# A nanobody against an IS110 family transposase

Target, an IS110 family transposase or one domain of it: MKYYSGLDVSLKETFISIVDEKGKIVKEEVVASESDAIAKCLLDQDKRYEVIGIESGQLSISMCKELRSFGLPVVCVDARHMAAALDFFRN

Starting nanobody, numbered sequentially along its chain: QVQLVESGGGLVRTGGSLRLSCAASGSAADFDNRKWYRQAPGLQREWIATINDSGVTLYASSVEGRFTGSRENEETVYLYLNNLEPEDTAVYYCEVTDELPGRSYWGQGTQVTVSS

Computed backbone of the complex, before any changes:
């Protein structure tokens, strides 16, 4: 089973959604907006992510780099491209 | 060619300690991450630790405070297993992820057995 994740990063909290390749939401979680908290949540699910989308921005760019350093397939996308990126990687 | 070799496993008594190592060769040393997983017989594989290129280490809650990861260099990382319990008995695997296109490369594993 292939999985995808979206990260909605706010100043203090990040909303994490995890969906399967059929588009079903399999987990939703709120964590602190810190790379270690986000990475631990994603890694602890024991899932292979095809892509993890994060909305682009100054804070999101450094977050994207840090998350990638933990071996997570994070791409920085704007809100319009989030759905298209997920559709592209699902097919 | 990406190659990972785990070593340092063995038989240890409850409360004992071991040091596992993961040596990367070929292009495996080019990746920013090194992950540790374990799999006990009949159970799903469990993520236990991740070490990035700067030596920052994340731990699963089940091992936090007992296990310590460290990076020696680009090729070699360690996982120190302390205060071992029988539930820690598993094959321990090292893994790297090529985050785009999302490929994983695994070692063959090293057995850790904790006796009562």
């Amino acid at each position: 089973m292939k999985y995808y994740s979206g990260l909605d990063v706010s100043l203090k909290e990040t909303f994490i959604s995890i969906v399967d390749e059929k588009g079903k939401i399999v987990k939703e979680e709120v964590v602190a907006s810190e790379s270690d908290a986000i990475a631990k949540c994603l890694l602890d699910q024991d899932k292979r992510y095809e892509v993890i989308g994060i909305e682009s921005g100054q804070l999101s760019i450094s977050m994207c780099k840090e998350l990638r350093s933990f071996g997570l397939p994070v791409v920085c996308v704007d809100a319009r491209h989030m759905a298209a990126a997920l559709d592209f990687f699902r097919n | 060619q990406v190659q990972l070799v785990e070593s340092g496993g063995g038989l240890v008594r409850t409360g004992g300690s071991l040091r596992l190592s993961c040596a990367a060769s070929g292009s495996a040393a080019d990746f920013d991450n090194r992950k540790w997983y374990r799999q006990a017989p009949g159970l799903q594989r469990e993520w236990i630790a991740t070490i990035n290129d700067s030596g920052v280490t994340l731990y699963a809650s089940s091992v936090e405070g007992r296990f310590t990861g460290s990076r020696e260099n680009e090729e070699t990382v360690y996982l120190y297993l302390n205060n071992l319990e029988p539930e820690d008995t598993a094959v321990y695997y090292c893994e790297v992820t090529d985050e785009l296109p999302g490929r994983s490369y695994w070692g063959q594993g090293t057995q850790v057995t904790v006796s009562s």

Every statement about binding here comes from computed models of the complex, and neither the structures nor the outcomes were measured.

## CDR1 and CDR2 near the target's K40 and F70

The first mutant carried Y59W in CDR2, where the binder's tyrosine only grazed the target's K40. It ranked lower than the starting design, which remained the template. W59 formed a backbone hydrogen bond to K40, but such a bond needs no particular side chain, and the contacts did not explain the decline.

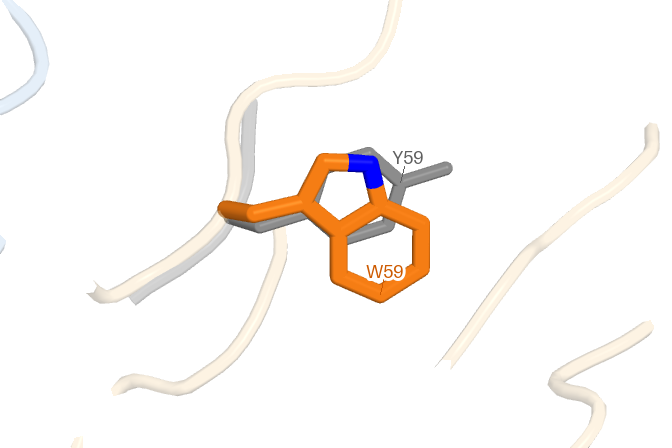
Y59W, with the old side chain in gray and the new one in orange; target residues, blue in these close-ups, are too distant to appear here. Dashes in these pictures mark polar contacts in a single prediction; the text goes by what most predictions agree on, which may be fewer bonds.

N33D/T50I changed two binder residues that lay against the target's F70, with N33 in CDR1 also touching G71 and T50 approaching from CDR2. The pair was predicted to impair binding severely, and no reliable complex emerged. A charge beside the phenyl ring or crowding by the larger isoleucine could have been responsible.

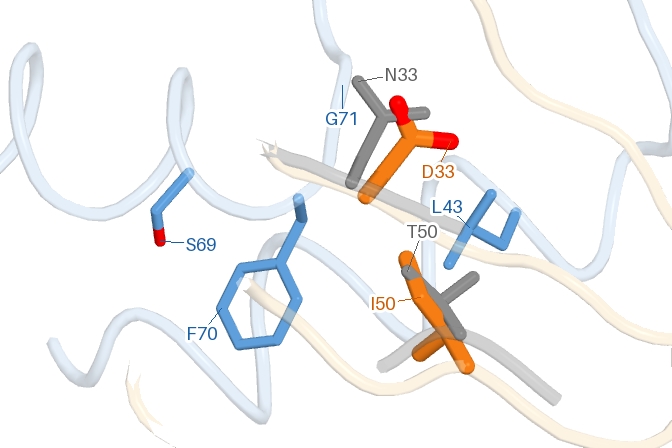
N33D/T50I beside the target's L43, S69, F70 and G71.

In K35Y/L58G, the binder's K35 had touched the target's L43 and G71 and hydrogen-bonded to the G71 backbone, while L58 had rested on D36 and F70. This mutant was expected to be a much weaker binder, and its placement was uncertain. Tyrosine probably could not reproduce the flexible lysine's bond, and glycine left no side chain to cover F70, though the two effects could not be separated.

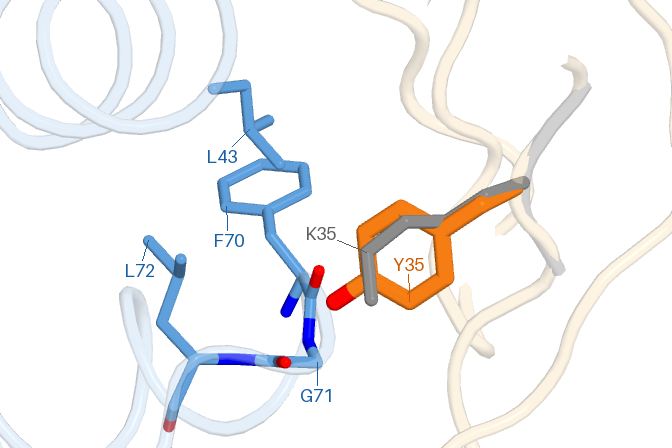
K35Y laid onto the template's pose, with the target's L43, F70, G71 and L72.

Next came N52E/G102D. The binder's N52 hydrogen-bonded to the target's S69 and sat against both S69 and F70, whereas G102 in CDR3 had no lasting contact. The mutant ranked far lower and did not settle into a dependable pose. Glutamate may have been too long for the asparagine's site, or aspartate may have restricted the CDR3 loop.

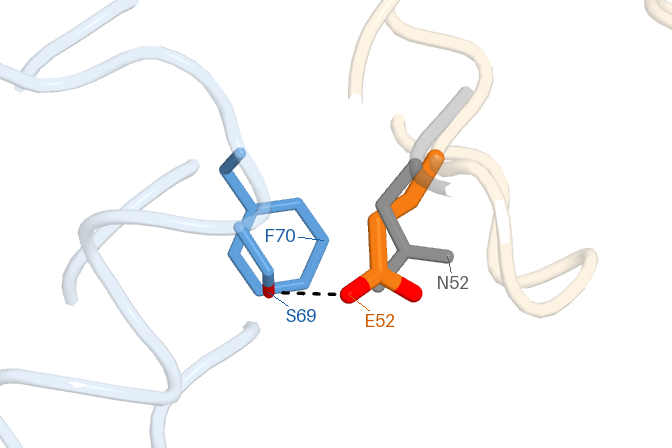
N52E with the target's S69 and F70.

## CDR3 near the target's R48, R68 and V75

R103A shortened a CDR3 arginine that made no persistent contact with the target. Predicted binding was essentially unchanged, and the template kept its arginine. The alanine also stayed clear of the target, suggesting that this side chain contributed little to the interface.

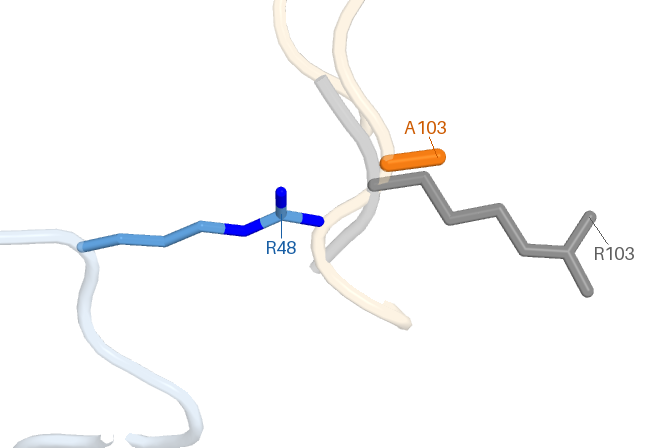
R103A and the target's R48.

E99F put an aromatic ring in place of the CDR3 glutamate that lay against the target's R68. The change was predicted to impair binding. F99 still touched R68, and the binder's Y59 gained a backbone hydrogen bond to the target's K40. A ring can stack on arginine, but here it probably did not make up for losing a negative charge beside a positive one.

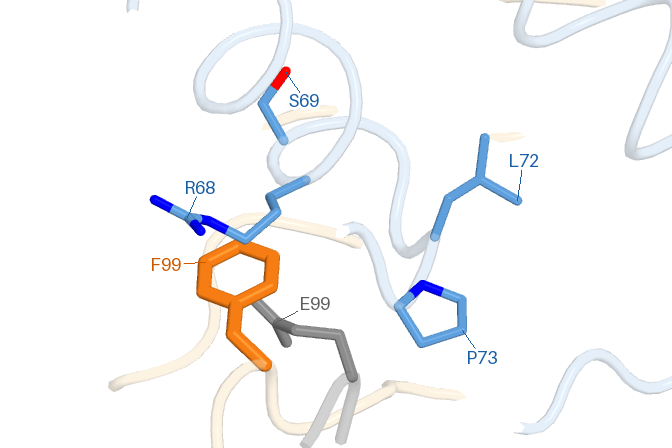
E99F among the target's R68, S69, L72 and P73.

N52M/L100F replaced the binder's hydrogen-bonding partner for the target's S69, together with the CDR3 leucine that touched the target's V75. A much weaker binder was expected, and the model offered no trustworthy arrangement of the two proteins. Methionine lacks the amide that bonded to S69, a plausible cause, although the bulkier F100 may also have interfered.

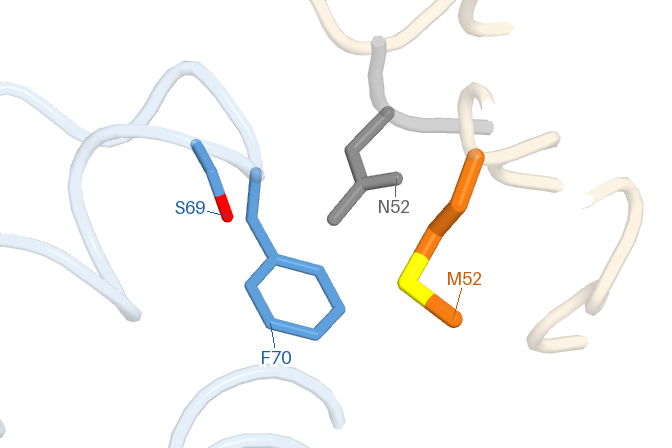
N52M next to the target's S69 and F70.

## CDR2 against the target's helices

V56L/L58R altered two hydrophobic CDR2 residues that both contacted the target's F70, with L58 also reaching D36. The mutant ranked far below the template and could not be placed with confidence. Arginine might have paired with D36, but it would also have brought positive charge close to the target's K40 and F70. The extra length of L56 was another possible cause.

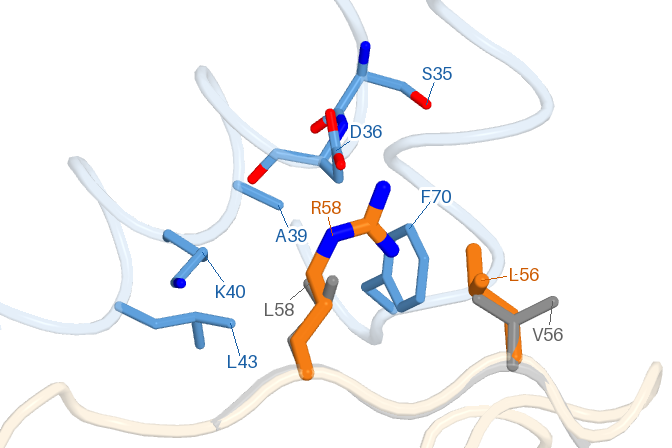
V56L/L58R laid onto the template's pose, with the target's S35, D36, A39, K40, L43 and F70.

L58W/L100F enlarged two binder leucines, one resting on the target's D36 and F70 and the other on V75. Together the changes were predicted to impair binding greatly, again leaving no credible pose. Tryptophan may have been too broad for the space beside F70. However, L100F had now appeared in two mutants that fell sharply, so it was also suspect.

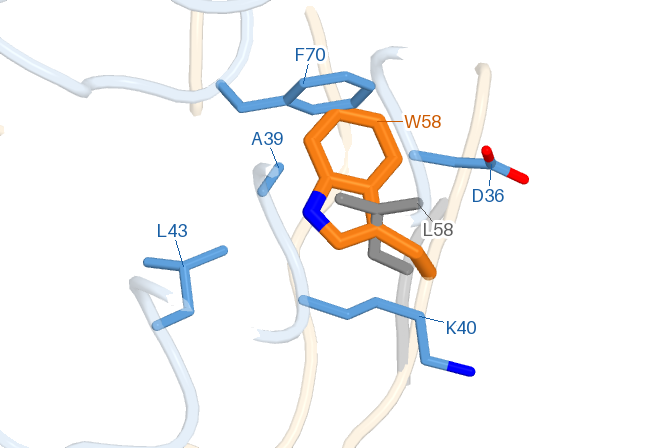
L58W laid onto the template's pose, with the target's D36, A39, K40, L43 and F70.

T50E changed only the small CDR2 threonine that touched the target's F70. It ranked lower. E50 kept that contact, but the binder's K35 let go of the target's G71 and hydrogen-bonded to the F70 backbone instead, while the binder's S104 gained a hydrogen bond to the target's R48. The glutamate may have drawn the lysine out of position, an example of how a change can preserve its own contact while disturbing a neighbor's.

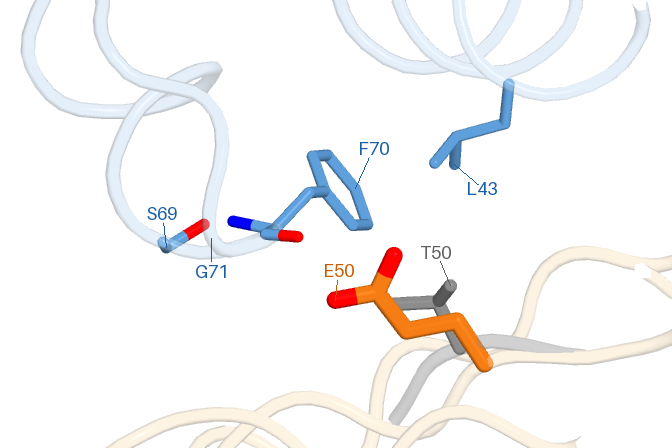
T50E with the target's L43, S69, F70 and G71.

## The turn from the target's R68 to G71

T97V exchanged a hydroxyl for a methyl group on the CDR3 residue that lay against the target's G71. This mutant was predicted to improve binding and became the template. V97 stayed on G71, and hydrogen bonds appeared from the binder's Y59 backbone to K40 and from its S104 to R48. Both bonds had also occurred in lower-ranked mutants, so they were unlikely to be the whole explanation. More probably, valine kept threonine's shape while sparing the cost of burying a hydroxyl against glycine.

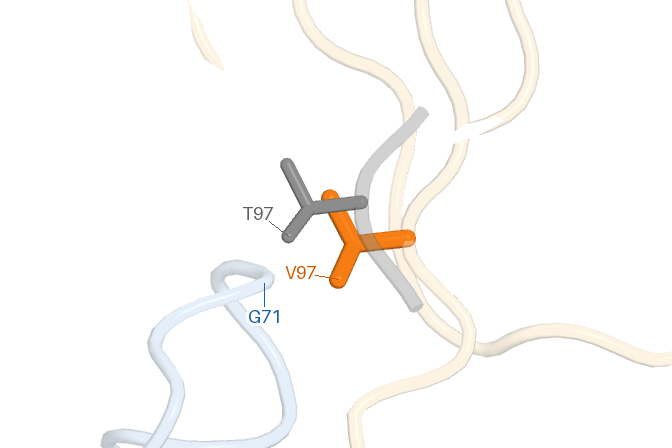
T97V against the target's G71.

On this template, E99D shortened the acidic binder side chain that touched the target's R68. The mutant ranked about level with the template and was not carried forward. D99 formed a salt bridge with R68, but exposed ion pairs often gain little because they compete with water. Taken with E99F, this suggested that an acid suited the position and that its length mattered little.

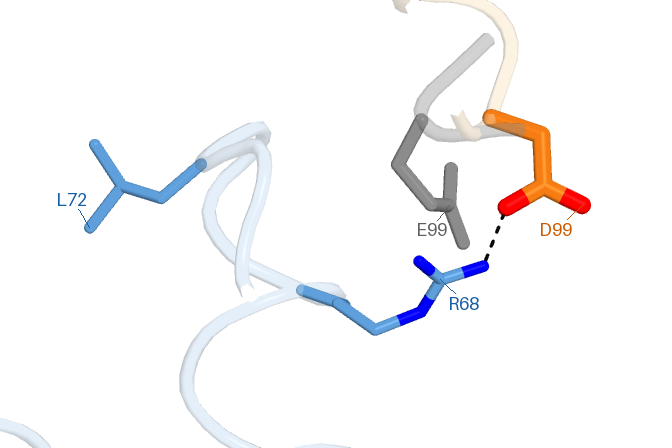
E99D with the target's R68 and L72.

D32G/N52D changed two binder residues at the target's S69: D32 in CDR1 leaned on it, and N52 hydrogen-bonded to it while also touching F70. The result was expected to be a weaker binder. G32 made no stable contact, D52 stayed against S69 and F70 without the hydrogen bond, and the binder's N33 lost touch with F70. Aspartate has asparagine's shape but cannot donate a side-chain hydrogen bond, which may have mattered, as may the glycine.

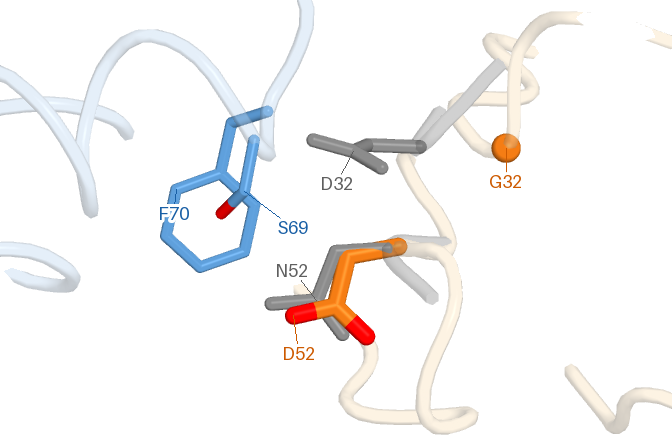
D32G/N52D near the target's S69 and F70.

## CDR2 and CDR3 at the flanks of the site

L58M/E95K replaced the binder leucine that now touched the target's D36, A39 and F70, and reversed the charge of the CDR3 glutamate that formed a salt bridge with the target's R48. A large drop in binding was predicted.

M58 kept the leucine's partners and added K40 and L43, while K95 had no stable partner. Elsewhere the binder's Y37 met the target's D46 with a hydrogen bond, its K35 moved away from the similarly charged R48, and its D32 and N33 left S69 and G71, respectively. Turning an attraction to R48 into a repulsion was the likeliest cause, though neither change was tried alone. The wider reach of M58 did not rescue the mutant.

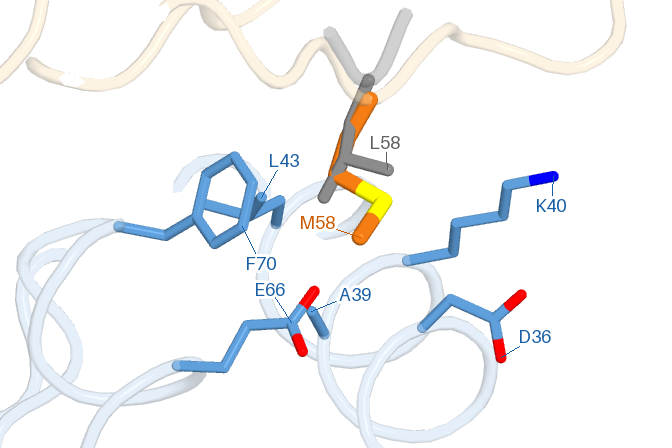
L58M with the target's D36, A39, K40, L43, E66 and F70.

P101T/G102M changed adjacent CDR3 residues, neither of which held a regular contact with the target. The mutant ranked higher and became the template, retaining V97. T101 remained free of the target, but M102 settled on R68, L72 and P73, and the binder's E99 gained a backbone hydrogen bond to R68. In CDR1, D32 lost the target's S69, and N33 lost F70 and G71. The flexible, nonpolar methionine probably covered a largely hydrophobic patch that glycine could not reach, although removing the proline may have helped the loop adjust.

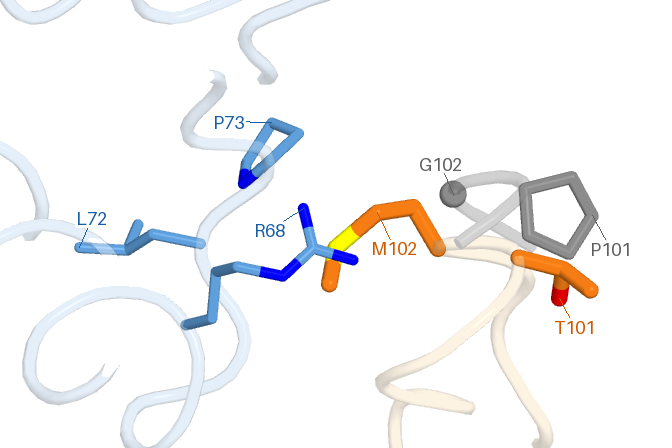
P101T/G102M beside the target's R68, L72 and P73.

G55D/D98H made one change in CDR2 and one in CDR3, both at positions with no sustained target contact. It was expected to be a stronger binder and replaced the template. Neither new side chain engaged the target. The binder's M102 gained the target's V75 and left R68, and E99 lost its backbone bond to R68. A shift of CDR3 toward the target's hydrophobic strand may have helped, but the contacts did not show which change was responsible.

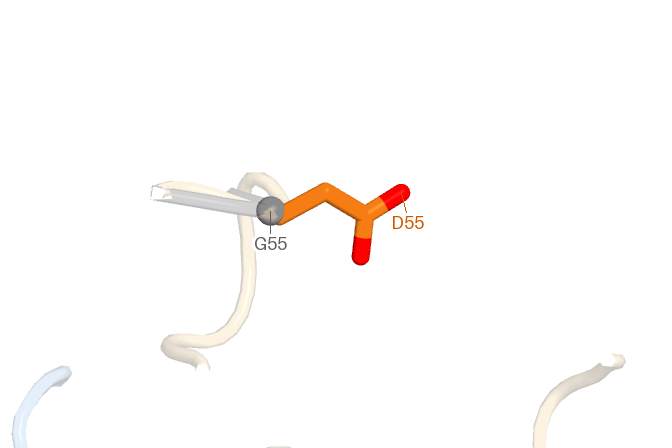
G55D, with no target residue near enough to be drawn.

## The whole interface

The best design carried G55D/T97V/D98H/P101T/G102M and ranked far higher than the starting nanobody, with a confidently predicted interface.

Its sequence: QVQLVESGGGLVRTGGSLRLSCAASGSAADFDNRKWYRQAPGLQREWIATINDSDVTLYASSVEGRFTGSRENEETVYLYLNNLEPEDTAVYYCEVVHELTMRSYWGQGTQVTVSS

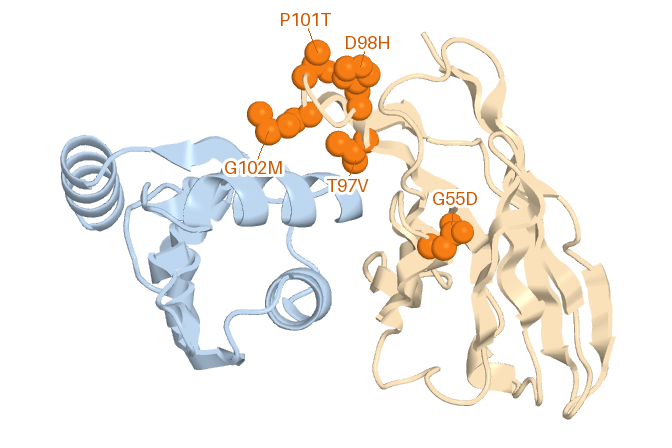
The final complex, with the target in pale blue, the binder in pale orange and the side chains that differ from the start as orange spheres.

The predictions favored a close fit around the target's S69, F70 and G71, where a helix ends in a loop. The binder's T50, V56 and L58 surrounded F70 with modest, uncharged side chains, and N52 supplied an amide for S69. At G71, the models favored nonpolar V97, the clearest gain from a single change, alongside K35 bonded to the target's backbone.

On the flanks, they favored acidic E95 opposite the target's R48, joined by hydrogen bonds from the binder's Y37 and S104, and hydrophobic M102 along the target's P73, V74 and V75. The binder's W47 covered the target's L43 and D44, and the backbone of its Y59 bonded to K40. An acid did better than phenylalanine at binder position 99, while position 103 tolerated alanine.

The predictions argued against tryptophan at binder position 59 and against charge or extra bulk around the target's F70. They also disfavored replacing the binder's K35, N52 or L58, enlarging its L100, or pointing a positive residue at the target's R48, although those warnings came from paired changes and were less certain.